# Designing an antibody Fv against a bacterial DUF4288 domain-containing protein

The target sequence: MTWYSASAIFYFEYKDGKQDDYLVWENVYLLEASSVDEARSKAESYARQYEGDSSGTLQLDGRAVTQRYCGLRKLMEARNSICLTEGSLEGAEVTFSKFLVKDRKSLDRLTSGESVEVIYDE

The starting heavy (HC) and light (LC) chains, each numbered sequentially: VH: QVKLQQSGAEFVKAGASVKLSCKTSGYISPNLSIHWVKQSPGQGLEWIGEILPAYSLVNYNQKFKGKATLTVDKSSSTAYMHLNSLTSEDSAVYYCTSMSKSSDSWGQGTTVTVSS VL: DIELTQSPLSLPVSLGDQASISCTSSQSVDDAFGLSTLHWYLQKPGQSPKLLIYTISNRASGVPDRFSGSGSGTDFTLKISRVEAADLGIYFCSQTHLNKVTFGGGTKLEIK

Predicted starting complex, target first:
């Protein structure tokens, strides 16, 4: 059994058909599996359970939406698997993200959690 | 631990609207969700809906769709609930709360009294 | 949507008694990961509700071990092994299945 992280991509589809932009969520699942194929199947099963419109009550900025699963952007073994096997999560690197930003000001905004344009590379 | 401070009591006429506020402070997780709960006379609790402040994503109880509108002002860290077309059935205590799997924080409640 | 039915609606006790409160759901409360999303809240007089037990049986921080939750399927129970004055108030079960929240009707624990 090996620990995996799965980065699932969702977007929100406006029900009025006017898709001006795409709000995207990247949800990361930590899961245990005996193979990458099992890990993928488990991750997609978890992700698909979040799909839907909550019986017509889900809204984004006052507009009715449906949450859609798009796929896994990344599926990887968690680093430092010995710590996870011993039941400790301390210090484990479960995933990573790679970005490019255009300048120092953008890097500072990213670091502080402010809105910034990036090229999301990995 | 997030802290929630609600606006004061409201005394309004039937047919009017009211906007209740819930100011958040303390530790605010990026995935913070604010729920609104109605407590009717006789002390039943009804979930109204939740808002995820980062995206103004809202999920309503079907019963309150069209009655309640949940919004957030990120600059003031304040969540709002707007109730329209008030009737005596809307007289209740309204709570905002941050519910997580293993912990919670609740505002002190706002009493709304609707007169005919 | 899931309905939660609590019984009894009123539970008079003497201090030191055991107390037992039932919550029955109209359907499964398991989340996407197979965890039951059944929780218990206590609202003391004049106060906001506060989480007592989460995920059937886990005590929230600061909750004494005389409180225990149990159950499976659609039938759940909160037990208090020895009631103290601080335990008086209204108990609610709650579920959080798939982005929807429901509360039971409440059980008032009060002195005989």
């Amino acid at each position: 059994m090996t620990w995996y992280s799965a980065s699932a991509i969702f977007y929100f589809e406006y029900k009025d058909g006017k898709q001006d932009d795409y709000l995207v969520w990247e949800n990361v699942y930590l899961l245990e599996a005996s193979s990458v194929d099992e890990a993928r199947s488990k991750a997609e099963s978890y992700a698909r359970q979040y799909e839907g419109d909550s019986s017509g009550t889900l809204q984004l900025d006052g507009r009715a939406v449906t949450q859609r699963y798009c796929g896994l952007r990344k599926l990887m073994e968690a680093r430092n698997s010995i710590c996870l096997t011993e039941g400790s999560l301390e210090g484990a690197e479960v995933t990573f993200s790679k970005f490019l930003v255009k300048d120092r000001k953008s890097l500072d905004r990213l670091t502080s959690g402010e809105s910034v344009e990036v090229i999301y590379d990995e | 631990q997030v802290k929630l401070q609600q606006s004061g009591a409201e005394f309004v006429k039937a047919g009017a609207s009211v906007k209740l506020s819930c100011k958040t402070s303390g530790y605010i997780s990026p995935n913070l969700s604010i729920h609104w709960v109605k407590q009717s006379p006789g002390q039943g609790l009804e979930w109204i809906g939740e808002i995820l402040p980062a995206y103004s994503l809202v999920n309503y109880n079907q019963k309150f769709k069209g009655k309640a509108t949940l919004t957030v002002d990120k600059s003031s860290s304040t969540a709002y609930m707007h109730l329209n077309s008030l009737t005596s059935e809307d007289s209740a205590v309204y709570y905002c709360t941050s519910m997580s799997k293993s912990s919670d924080s609740w505002g002190q409640g706002t009493t709304v009294t609707v007169s005919s | 949507d899931i309905e939660l039915t609590q019984s009894p609606l009123s539970l008079p006790v003497s201090l030191g008694d055991q107390a037992s409160i039932s919550c029955t759901s109209s359907q499964s409360v398991d989340d996407a990961f197979g965890l039951s999303t059944l929780h218990w809240y206590l609202q003391k007089p004049g106060q906001s509700p506060k989480l007592l037990i989460y995920t059937i049986s886990n005590r929230a921080s600061g909750v004494p071990d005389r409180f225990s939750g149990s159950g499976s399927g659609t039938d759940f129970t909160l037990k208090i092994s020895r009631v103290e004055a601080a335990d008086l108030g209204i108990y609610f079960c709650s579920q959080t299945h798939l982005n929807k929240v429901t509360f039971g009707g409440g059980t008032k624990l009060e002195i005989k």

All structures here are computer models, and their effects on binding are predicted rather than measured.

## HC CDR-H2 and its surroundings

What would you expect if HC V58A were applied to the starting design? Expect stronger binding, probably. HC 58 hydrogen bonds to the target's loop residue Q59, backbone to backbone, and alanine does this just as valine does. The valine side chain appears dispensable, though the contacts do not explain the gain. The edit enters the running best.

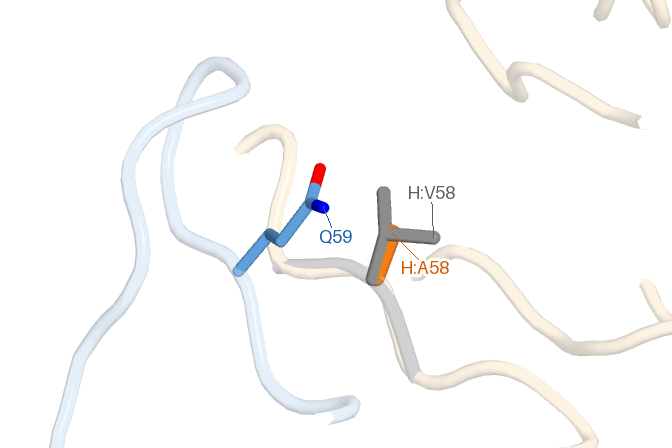
HC V58A beside target Q59, with the old side chain gray, the new one orange and target residues blue. The close-ups each come from a single predicted structure, whose polar contacts are dashed; the discussion ignores those that don't recur across predictions.

If HC S56R and HC L57Q were made together, would you call the result a stronger or weaker binder? Weaker, by prediction. The arginine keeps serine's backbone bond to target D61 and adds a salt bridge. However, HC L57 nestles against a hydrophobic patch of target F12, W25, L58 and L60, and glutamine reaches only W25 and L58. Neighboring HC contacts also fall away. Poorer coverage of the patch is a plausible cause, although the edits are not separated. Neither is kept.

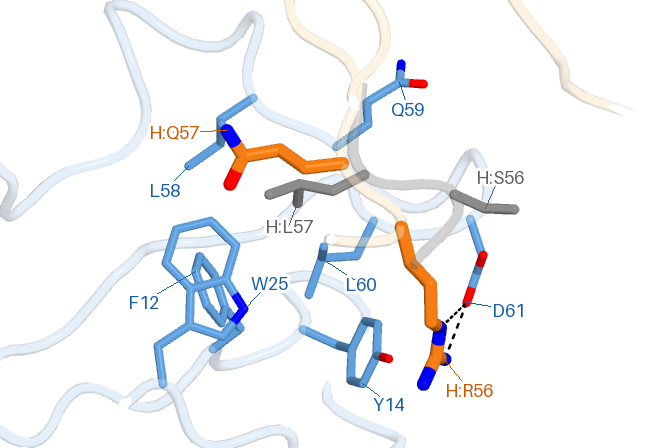
HC S56R and HC L57Q with target F12, W25, L58, L60 and D61.

Can you tell whether HC L57N with LC L98W binds better or worse than the running best? Far worse, in the prediction. The original HC leucine covers the hydrophobic patch, while LC L98, in CDR-L3, only grazes target Q49. The variant cannot be placed reliably, so its contacts are unknown. A short polar asparagine may suit the patch badly, but the bulky tryptophan could share the blame. Both are dropped.

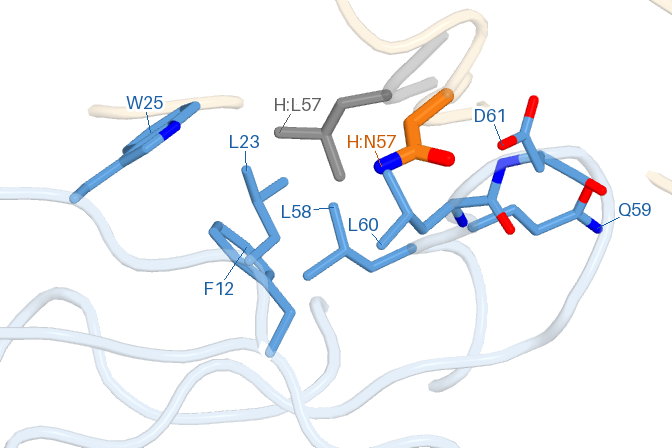
HC L57N, laid onto the earlier design's pose, near target F12, W25, L58 and L60.

Does HC N59F improve binding to the target? No, it is predicted to make binding worse. The asparagine hydrogen bonds to target S54 and T57 and rests against target L58. Phenylalanine keeps only the L58 contact, and LC K100 also loses its bonds to that loop. A ring with no polar groups seems to break up a network shared by both binder chains, so the asparagine stays.

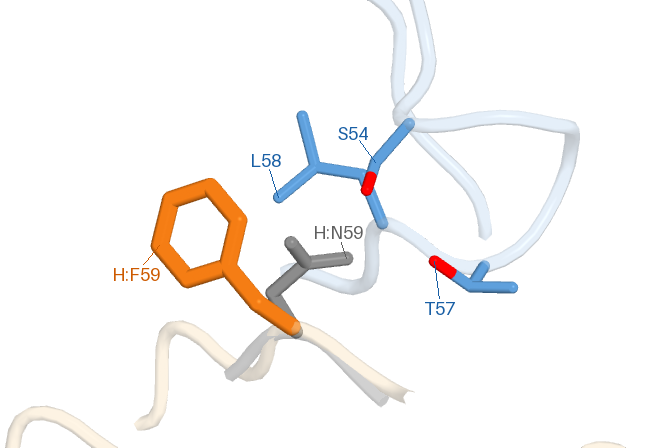
HC N59F with target S54, T57 and L58.

Could you tell me whether HC L57E with LC F33I improves affinity? No, predicted affinity drops sharply. Glutamate brings a charge to the position facing the hydrophobic patch, and isoleucine removes a CDR-L1 ring that lies against target Y29 and Y46. No trustworthy pose emerges. Burying a charge is generally costly, but either edit could be responsible, and neither is kept.

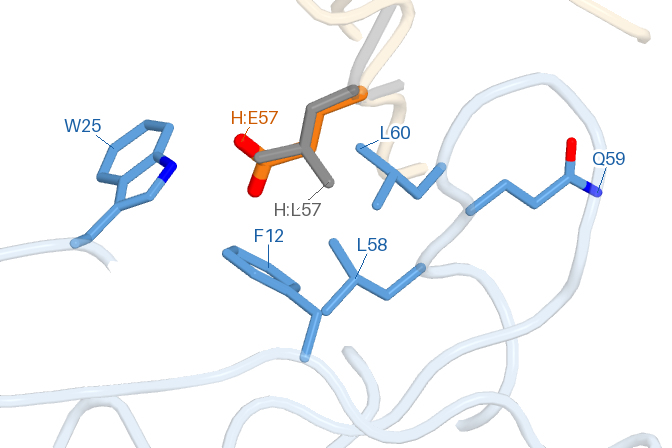
HC L57E near target F12, W25, L58 and L60.

Should you prioritize HC Y55K when choosing which binders to make? No, its modelled binding falls. The tyrosine touches target L23 and W25, whereas lysine touches only W25. Nearby, HC L52 loses target W25 and HC L57 loses target L60. The broad ring probably helps seat this part of CDR-H2 better than a flexible, charged chain can. Tyrosine stays.

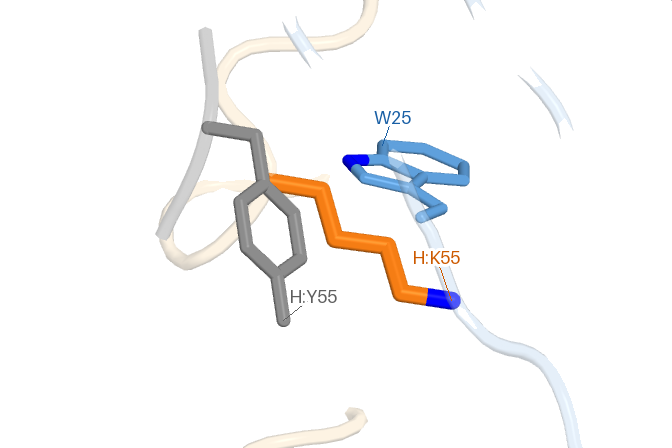
HC Y55K beside target W25, with the old binder laid onto the new pose.

## LC CDR-L1, CDR-L3 and the target's polar loop

What would you expect from LC D31F together with LC F33W? Expect roughly unchanged binding. LC 31 has no lasting contact with the target as either residue. At LC 33, tryptophan keeps target Y46 and trades the strand residue Y29 for the helix residue K42, while LC L35 gains target Q49 and Y50. The larger ring seems tolerated without net benefit, and the running best stands.

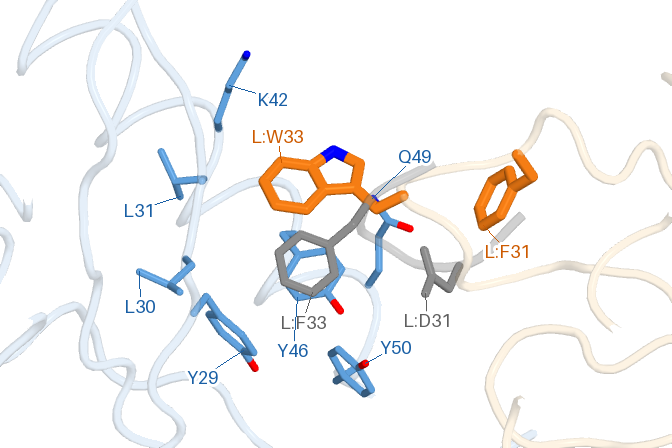
LC D31F and LC F33W near target Y29, K42, Y46, Q49 and Y50.

If HC N59D and LC D31P were made, would the binder be stronger or weaker? Stronger, by prediction. Aspartate, similar in shape to asparagine, preserves the hydrogen bonds to target S54 and T57 and the contact with target L58, and it fits more snugly against T57. HC Y60 and HC Q62 give up some contact with that threonine.

LC P31 stays off the target, like the aspartate it replaces, but may stiffen CDR-L1, where LC L35 gains target Q49 and Y50. Those contacts also appear in the previous step without a gain, so they are an incomplete explanation. Neither edit can claim the credit alone, and both join the running best.

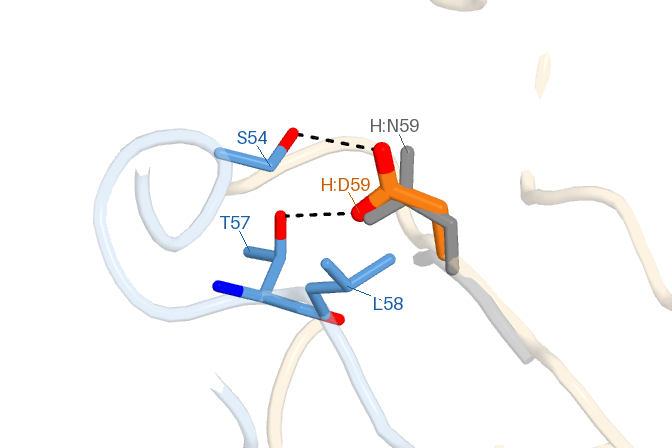
HC N59D with target S54, T57 and L58.

Do LC N99V and LC K100L leave binding better or worse than the running best? Worse, in the model. LC 99 is marginal either way, brushing target Y50 before and target S54 after. LC K100, however, hydrogen bonds to target S54 and T57, including the S54 backbone. Leucine cannot donate those bonds and loses steady contact, which is the likelier cause. Both edits are dropped.

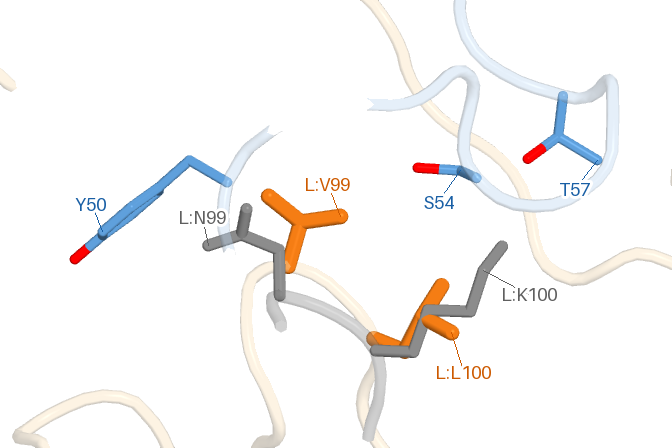
LC N99V and LC K100L near target Y50, S54 and T57.

## The hydrophobic patch and the flanking loops

Does HC L57W improve binding? No, it is predicted to be roughly neutral. Tryptophan meets the same target residues as leucine: F12, W25, L58 and L60. The patch apparently accepts a larger hydrophobic group without rewarding size alone. The running best keeps leucine at this step.

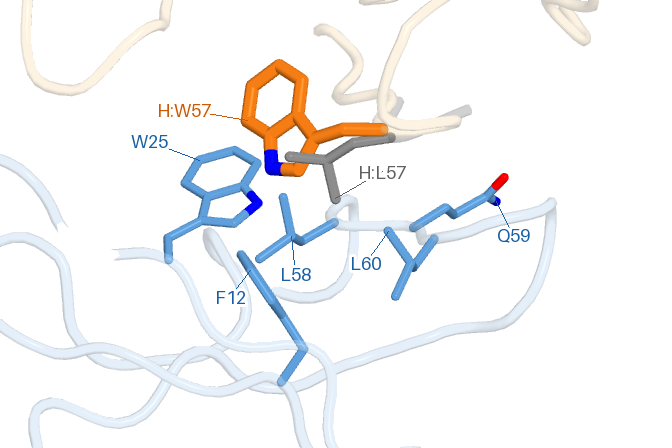
HC L57W against target F12, W25, L58 and L60.

Could you say whether HC L52W with LC K100T improves affinity? No, computed affinity drops. HC L52 leans on target W25, but its tryptophan replacement finds no steady partner. Threonine at LC 100 is polar yet seemingly too short, skimming target S54 without lysine's hydrogen bonds. This echoes the LC K100L result, although both variants carry a second edit. The pair is discarded.

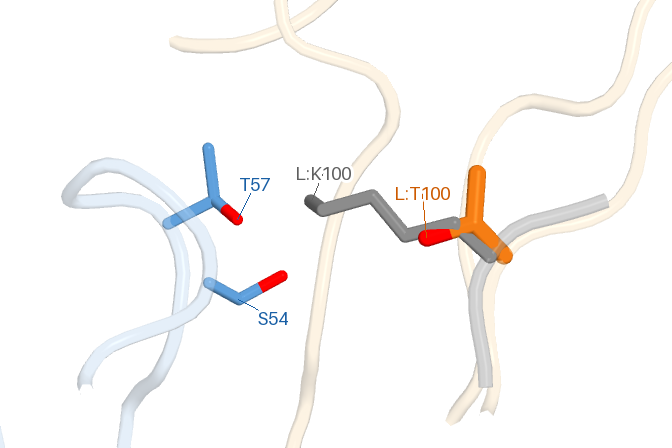
LC K100T near target S54 and T57.

Should you prioritize LC A32G with LC N99R? There is no particular reason to, as predicted binding is about unchanged. Glycine gives up alanine's contact with target Y46. Arginine reaches further than the asparagine, touching target L58 and hydrogen bonding to target Q67, while LC K100 loses a bond to target S54. Gains and losses may cancel, and neither edit is adopted.

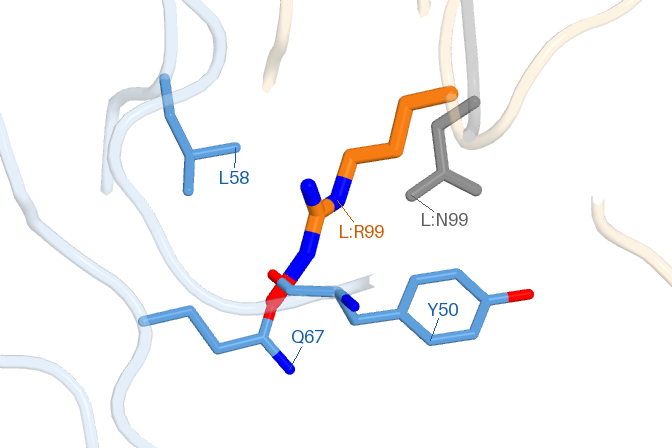
LC N99R with target Y50, L58 and Q67.

What would you expect if HC L52D and HC L57W were applied together? Expect stronger binding, probably. The tryptophan again covers target F12, W25, L58 and L60. Aspartate at HC 52 makes no steady contact, and both this position and HC Y55 let go of target W25. Since HC L57W alone is predicted to be neutral on the same running best, the gain points to HC L52D, by itself or in partnership with the tryptophan. The contacts do not reveal why. Both edits are carried forward.

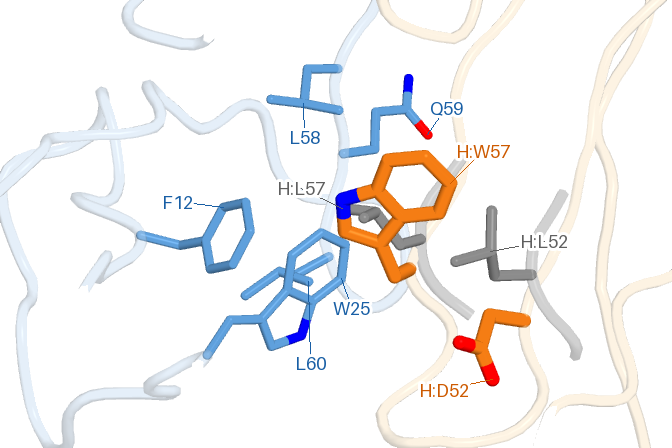
HC L52D and HC L57W near target F12, W25, L58 and L60.

If LC G34F and LC L35T were made, would you call the binder stronger or weaker? Neither, since the prediction is comparable to before. The original residues both hydrogen bond through their backbones to target Y50, and the leucine also lies along target Y46, Q49 and Y50. Those bonds disappear, phenylalanine hardly reaches Y50, and LC A32 and LC F33 lose contacts. Threonine perhaps compensates by bonding to target Q49 while staying against Y50. The running best is unchanged.

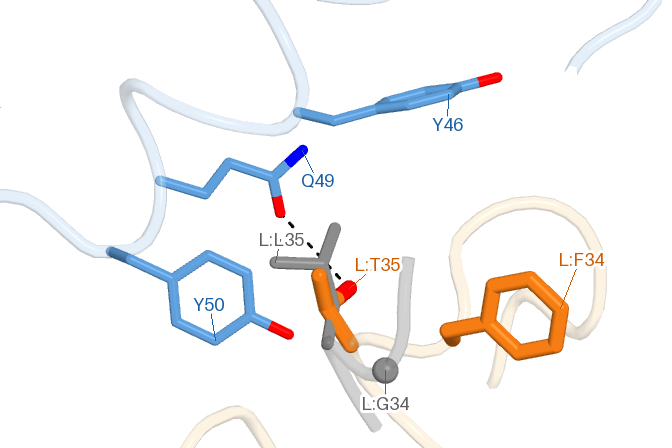
LC G34F and LC L35T with target Y46, Q49 and Y50.

## The whole interface

The best design overall carries HC L52D, L57W, V58A and N59D with LC D31P, and is predicted to bind far better than the start.

Its sequence: VH: QVKLQQSGAEFVKAGASVKLSCKTSGYISPNLSIHWVKQSPGQGLEWIGEIDPAYSWADYNQKFKGKATLTVDKSSSTAYMHLNSLTSEDSAVYYCTSMSKSSDSWGQGTTVTVSS VL: DIELTQSPLSLPVSLGDQASISCTSSQSVDPAFGLSTLHWYLQKPGQSPKLLIYTISNRASGVPDRFSGSGSGTDFTLKISRVEAADLGIYFCSQTHLNKVTFGGGTKLEIK

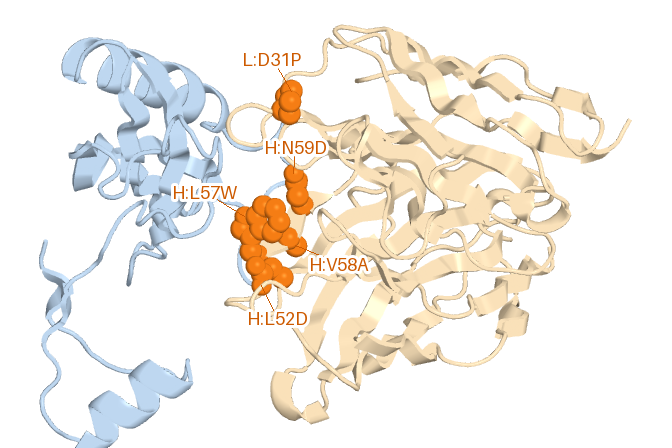
The final complex, with the target pale blue, the binder pale orange and side chains that differ from the start as orange spheres.

The predictions favor a large hydrophobic side chain, leucine or tryptophan, at HC 57 to cover target F12, W25, L58 and L60, with tyrosine at HC 55 beside target L23. Aspartate is favored at HC 52 when HC 57 is tryptophan. HC 56 and HC 58 hold target D61 and Q59 through their backbones, and a small alanine serves well at HC 58.

At target S54 and T57, the models favor hydrogen-bonding partners: aspartate or asparagine at HC 59 and a long lysine at LC 100. The helix bearing target Y46, Q49 and Y50 accepts more varied CDR-L1 contacts, with an aromatic ring at LC 33 in all the better designs and proline at LC 31 in the best.

The predictions argue against phenylalanine at HC 59 and lysine at HC 55. They also discourage polar or charged residues at HC 57 and replacing LC K100, though that evidence comes from paired edits.